Mutating an antibody Fv against a DUF2508 domain-containing protein

The target was a DUF2508 domain-containing protein from a Clostridiales bacterium, or possibly one domain of it: MIVNGNDEVIKDEGRIIIEEIEKIKVELDVARQNFDMATDSALIDCYIYEIFALNSKYQYFLKKAKNFGLIAEGFEDISVIA

The starting Fv, numbered sequentially along each chain, was: VH: QVQLQESGPGLVKPSETLSLTCTVSGGSISDGDYSWGWIRQPPGKGLEWIGSILASGPTLYNPSLKSRVTISVDTSKNQFSLKMNSMTAADTAVYYCARSSLVESYSSGSSRGRYVDYWGQGTLVTVSS VL: QSALTQPPSVSGAPGQRVAISCTGSSANIGARFAVHWYQQLPRTAPKLLIYGNSKRASGVPDRFSGSQSGTSASLVITGLQPEDEADYFCQSLDFILQAEVFGTGTKVTVL

Here is the predicted structure of the unmutated complex.
């Protein structure tokens, strides 16, 4: 993972992208815990959809970070749920 | 004890809509502990999950099929159904209805998920001119 | 490519041990979604065999066992019987494909 520390504009936009990624990782962790602990079938299915939606959002911001040069092309980080 | 039986046409013309019904006996489709789903198997090939529904919960669909699939429940008849639009030869398969249960969470180290505990006997649907 | 890959076939003599692998990824088995196994006899519907990685369904003999490690799972049949000749499929949830996924299937042949 590479961060450009010498460009003030890249630093501001890059920080926002990284903050969104970190926020989504926390939300995925919470959604996974809720999935693991829920006892109601309808809630479990809702948490499945929440995990799917958050992962789609996570992949969007990872791609944005790669395009912005914050992380290397080909980087994959799917350990957030594991 | 619980039995699932598929019904519907065995032959569908290309571009037409498949409509299948699963009748549940020996149990209630409104039981909140179970989800009800459809799985298909092309002849000589593997299994593909289509989707599942709770009687009073959300419907889950395989994204690869979601644009042309609808699963619905009729609690008064103890039935659930599959509609699949725009059928092609690639949709020729045995279609199974299924009841799914949730893995109990109290087991040490066990991961959560749904598993099919009852399958219908399957109905062959052929898509041909 | 298939999300859960199984060997196309395995074989063993009566009384022997066979193992069937189910190779997944961090999007499914590696994300700790449970693995389930189904037995499909010729021209019949699948039948639940193992659920929750290692729990046997009602009526399934204890010669069938399941396990999970890392991104893979395994079904082991000890004391192989002629009636065990069937196709076997694993299943898990995949959060990238956003679907329940089945393995490619393994034909068990009893020699």
């Amino acid at each position: 993972m590479i961060v450009n520390g010498n460009d003030e504009v890249i630093k501001d936009e890059g920080r926002i992208i990284i903050e969104e990624i970190e926020k989504i990782k926390v939300e995925l962790d919470v959604a996974r815990q809720n999935f693991d602990m829920a006892t109601d079938s309808a809630l479990i299915d809702c948490y499945i959809y929440e995990i799917f939606a958050l992962n789609s959002k996570y992949q969007y911001f990872l791609k944005k970070a790669k395009n912005f040069g914050l992380i290397a092309e080909g980087f994959e980080d799917i350990s957030v749920i594991a | 004890q619980v039995q699932l039986q598929e019904s519907g046409p065995g032959l569908v013309k290309p571009s037409e809509t498949l409509s299948l019904t699963c009748t549940v006996s020996g149990g209630s489709i409104s039981d909140g502990d179970y989800s009800w789903g459809w799985i298909r198997q092309p002849p000589g090939k593997g299994l593909e999950w289509i989707g599942s529904i709770l009687a009073s919960g959300p419907t889950l669909y395989n994204p690869s099929l979601k644009s042309r699939v609808t699963i619905s429940v009729d609690t008064s008849k103890n039935q659930f159904s599959l509609k699949m639009n725009s059928m092609t030869a690639a949709d020729t398969a045995v279609y199974y209805c299924a009841r799914s249960s949730l893995v109990e969470s109290y087991s040490s180290g066990s991961s959560r998920g749904r598993y099919v505990d009852y399958w219908g006997q399957g109905t062959l649907v052929t898509v041909s001119s | 490519q298939s999300a859960l890959t199984q060997p196309p076939s395995v074989s063993g003599a009566p009384g022997q041990r066979v193992a069937i692998s189910c190779t997944g990824s961090s999007a499914n088995i590696g994300a700790r979604f449970a693995v389930h196994w189904y037995q499909q006899l010729p021209r019949t519907a699948p039948k639940l065999l193992i659920y929750g990685n290692s729990k046997r369904a009602s009526g399934v003999p204890d010669r069938f066992s399941g396990s999970q490690s890392g991104t893979s799972a395994s079904l082991v049949i000890t004391g192989l019987q002629p009636e065990d000749e069937a196709d076997y499929f694993c299943q898990s949830l995949d959060f990238i494909l956003q679907a329940e996924v089945f393995g490619t299937g393994t034909k068990v042949t009893v020699l």

The site was largely helical. VH lay against target S41, A42, D45 and Y49, with VH R114 forming a salt bridge to D45, while VL met target R32 and a hydrophobic surface including F35, I48 and F52. All structures and binding effects here were computed, and no binder was made or tested. Each round modified the best design so far, the incumbent.

In round 1, VL F33->Y underperformed the starting design in silico by a wide margin. Both rings touched target F35, but with tyrosine the Fv shifted: VH G32 lost its hydrogen bond to target S41, and VH L54 left S41 and A42. The added hydroxyl may have been hard to accommodate beside a nonpolar surface.

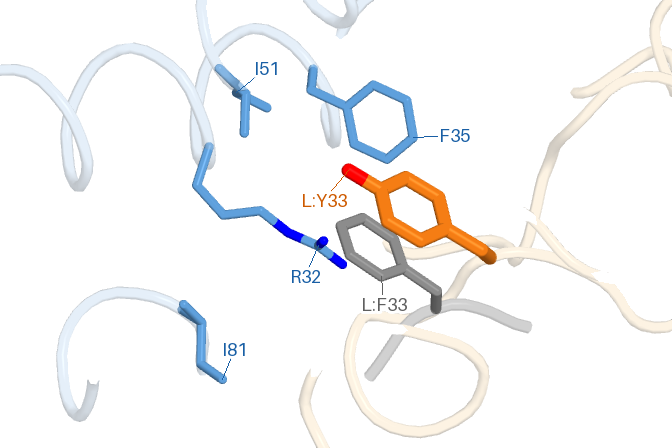
VL F33->Y near target R32, F35, I51 and I81, with the old side chain gray, the new one orange and the target's residues blue. Each close-up shows one of several predicted models, with close polar atoms joined by dashes; a bond that most other predictions lack is treated as absent in the text.

VL D94->P, in round 2, was predicted to diminish binding severely. The aspartate in CDR-L3 had only grazed target F52, yet the variant could not be placed reliably. Proline restricts the backbone and may have distorted a loop whose neighboring residues held the target.

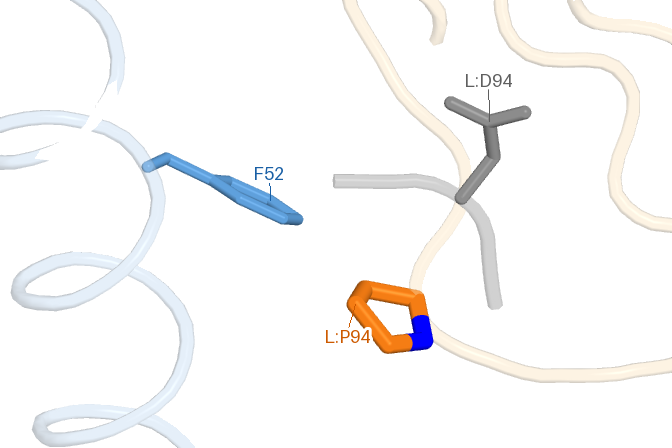
VL D94->P beside target F52, with the variant laid onto the earlier design's pose.

Round 3 introduced VL L93->S, which underperformed in silico. Leucine had rested against target I48 and F52, whereas serine kept no stable contact, and the Fv moved, again separating VH G32 and L54 from target S41. Serine was probably too small and polar to cover this greasy patch.

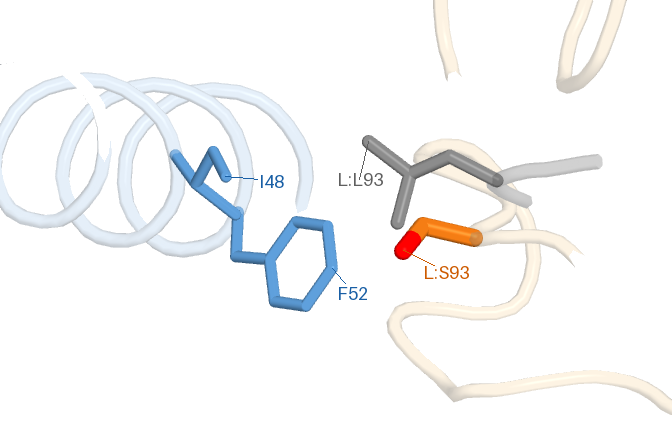
VL L93->S with target I48 and F52.

A large predicted loss of binding followed VL A31->E in round 4. Alanine, in CDR-L1, had made a backbone hydrogen bond to target R32; with glutamate, no dependable complex emerged. Although an acid might seem a natural partner for arginine, the longer side chain may have crowded this close approach.

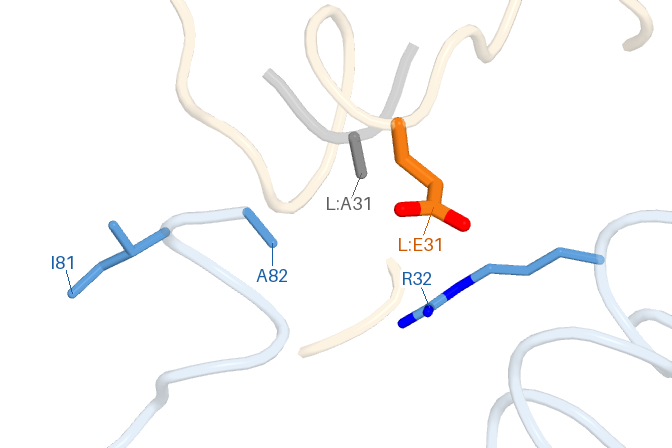
VL A31->E near target R32, I81 and A82.

Round 5 tested VL L93->D, and it greatly underperformed the incumbent in silico. The leucine's contacts with target I48 and F52 gave way to an uncertain binding mode. Burying a charge against nonpolar residues is costly, which could explain why aspartate fared even worse than serine.

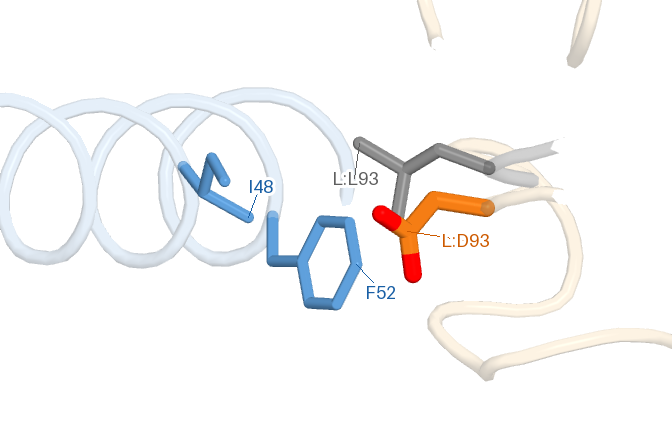
VL L93->D with target I48 and F52.

In round 6, VL F33->L was predicted to boost binding, and the variant became the incumbent. Leucine preserved the contact with target F35 while nearby contacts rearranged: VL F95 exchanged target N55 and I78 for I51, VL I96 reached N55, and VL S26 left I78. Together with the tyrosine result, this suggested that a compact, nonpolar side chain let the light-chain loops settle better.

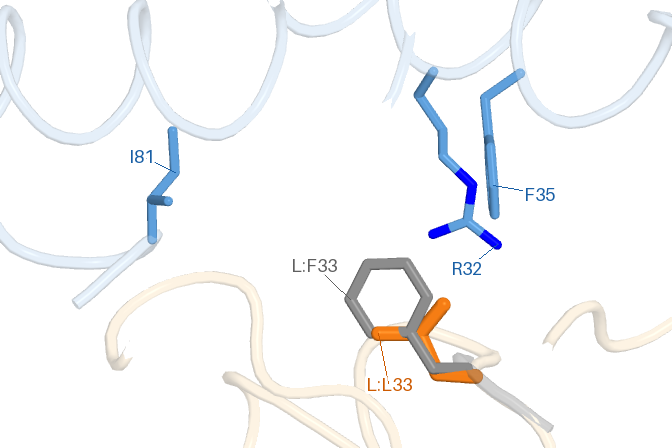
VL F33->L among target R32, F35 and I81.

VH V116->F, in round 7, left predicted binding essentially unchanged and was not retained. Neither residue at this CDR-H3 position engaged the target consistently, so the larger ring added no evident interface.

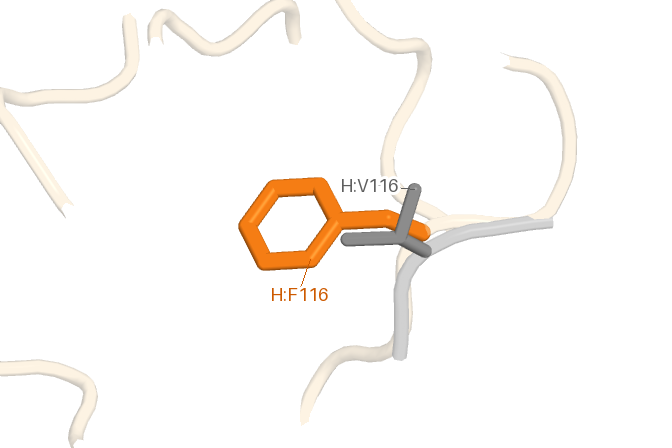
VH V116->F, with no target residue close enough to be drawn.

With VL Q98->L, the round 8 variant underperformed in silico. Glutamine had lain against target F52 and hydrogen-bonded to its backbone and to target S56. Leucine kept only the nonpolar contact, and VH T59 also lost its backbone hydrogen bond to target Y49. The polar amide apparently contributed something that hydrophobic bulk could not replace.

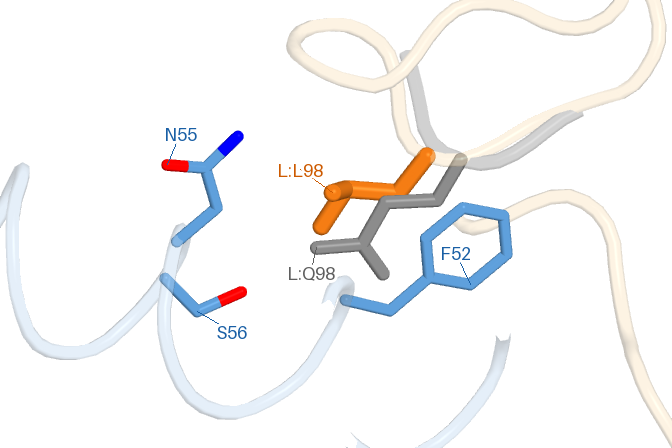
VL Q98->L near target F52, N55 and S56.

Round 9 brought VL A31->W, which was predicted to diminish binding. Tryptophan lay against target R32 and I51, but the backbone hydrogen bond to R32 disappeared and the Fv shifted, drawing VH G32 and L54 off target S41. As with glutamate, a larger side chain seemed to disturb the fit, despite the new contacts.

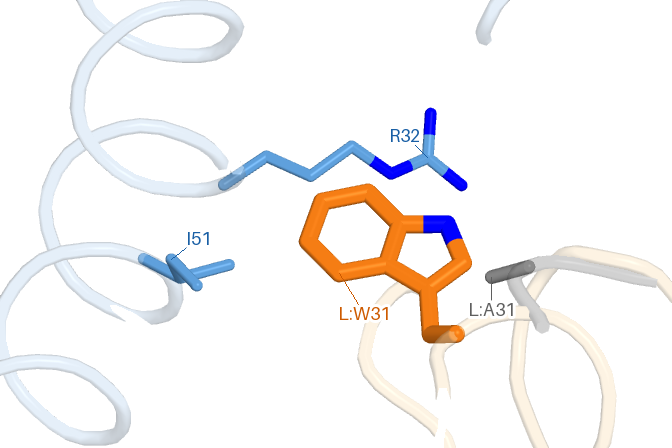
VL A31->W with target R32 and I51.

In round 10, VH S100->L/V116->F outperformed the incumbent in silico and replaced it. Neither CDR-H3 position held a lasting target contact before or after, and elsewhere VH L54 left target D45 and VH P58 left A42, so the contacts did not explain the gain. Since V116->F alone had been neutral, S100->L presumably mattered, by itself or with the phenylalanine, perhaps by supporting the loop's shape.

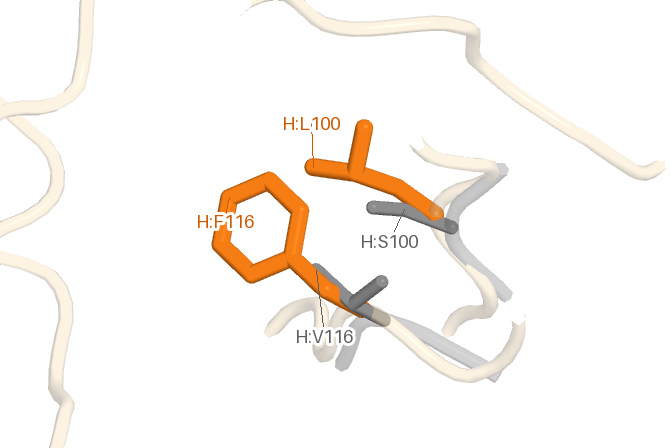
VH S100->L/V116->F, with no target residue near enough to be shown.

Predicted binding held level with VH S105->G in round 11, and the incumbent stood. Serine and glycine both merely skimmed target D36, suggesting that this hydroxyl contributed little.

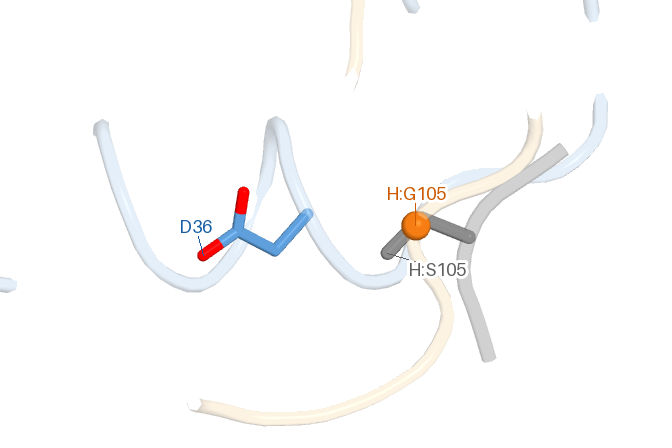
VH S105->G beside target D36.

Round 12 made VH L54->A, which was predicted to boost binding and was carried forward. Alanine, in CDR-H2, still touched target S41 and A42. The VH G32 bond to S41 became a backbone-to-backbone one, and VH D33 and Y34 gained backbone hydrogen bonds to S41, although VH R114 lost its bond there and VL L93 left target F52. Trimming the side chain plausibly let CDR-H1 sit more closely around S41.

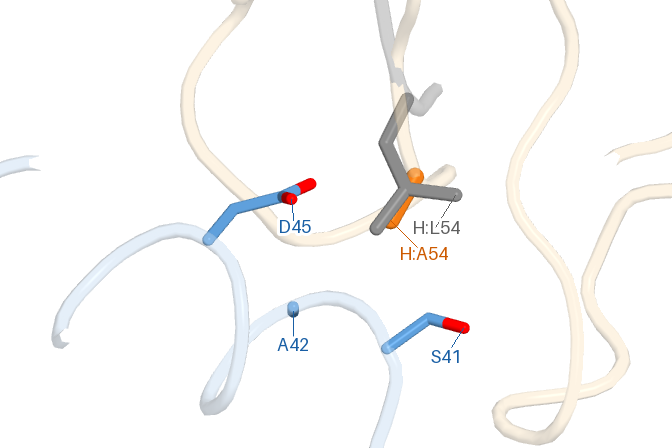
VH L54->A near target S41, A42 and D45.

The round 13 pair, VH S56->A/VL L93->M, underperformed in silico. VH position 56 stayed in marginal contact with target A42. Methionine touched target I48 and F52 where leucine had touched F35 and I48, and VL F95 likewise moved from target R32 and F35 to F52. Reduced coverage of F35 may have been the cost, but neither mutation was tested alone.

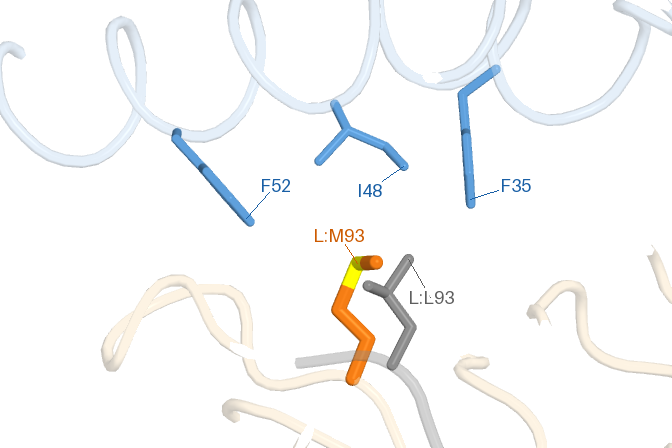
VL L93->M with target F35, I48 and F52.

VH S35->A, in round 14, was predicted to diminish binding sharply. Serine had only brushed target S41 and D45, and alanine made no persistent contact. The Fv nevertheless shifted, and VH G32, D33 and Y34 all lost their hydrogen bonds to S41. The serine hydroxyl may have helped hold CDR-H1 in position.

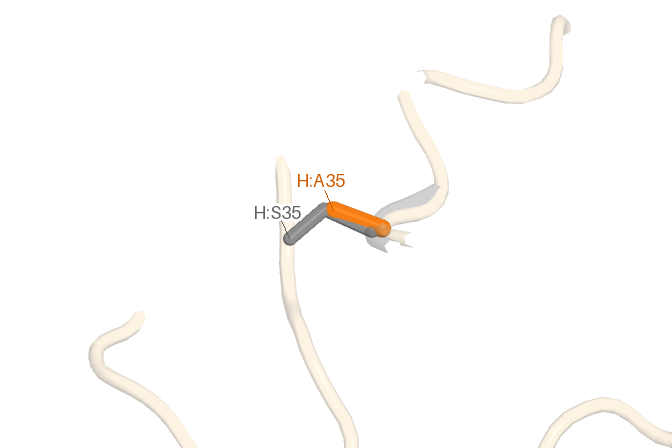
VH S35->A, with the old binder laid onto the new pose and no target residue close enough to be drawn.

In round 15, VL R32->G performed on a par with the incumbent in silico and was not adopted. The binder's arginine had lain against target R32, with a backbone hydrogen bond to it, and had bonded to the backbone of target A82. Glycine kept only a faint contact with R32. Relief of repulsion between the arginines may have offset the lost interactions.

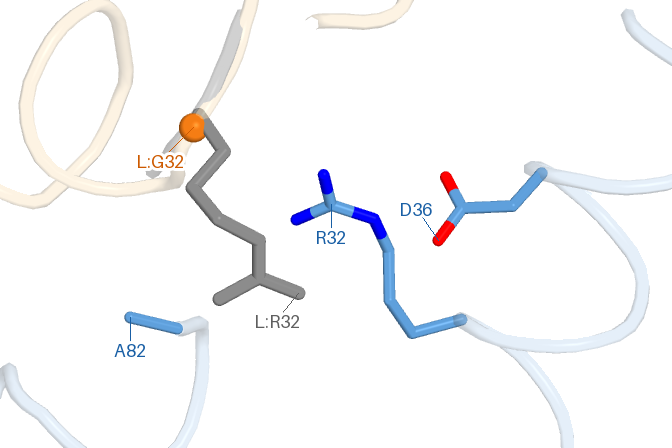
VL R32->G near target R32, D36 and A82.

The best design was the round 12 variant, carrying VH L54->A/S100->L/V116->F and VL F33->L. It far outperformed the start in silico, and its interface was modelled with confidence: VH: QVQLQESGPGLVKPSETLSLTCTVSGGSISDGDYSWGWIRQPPGKGLEWIGSIAASGPTLYNPSLKSRVTISVDTSKNQFSLKMNSMTAADTAVYYCARLSLVESYSSGSSRGRYFDYWGQGTLVTVSS VL: QSALTQPPSVSGAPGQRVAISCTGSSANIGARLAVHWYQQLPRTAPKLLIYGNSKRASGVPDRFSGSQSGTSASLVITGLQPEDEADYFCQSLDFILQAEVFGTGTKVTVL

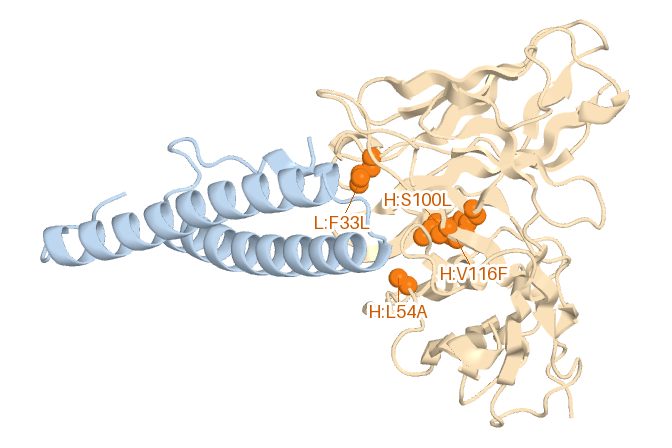
The final complex, with the target pale blue, the binder pale orange and side chains that differ from the start as orange spheres.

On the light-chain side, the predictions favored nonpolar coverage of target F35, I48 and I51, supplied by leucines at VL 33 and 93 and by VL F95. They also favored a small residue at VL 31, beside target R32, and glutamine over leucine at VL 98, although its hydrogen bonds were absent from the final model. On the heavy-chain side, they favored backbone hydrogen bonding between CDR-H1 and target S41, with alanine at VH 54 and serine at VH 35, and the hydrophobic VH L100/F116 pair away from the target. VH P58 and L60 against target Y49, VH R112 at F35 and D36, and the VH R114 salt bridge to D45 completed the core of the interface but were never varied. VH S105 and VL R32 tolerated glycine. The predictions argued against serine or aspartate at VL 93, tyrosine at VL 33, large residues at VL 31, proline at VL 94 and removal of the VH S35 hydroxyl.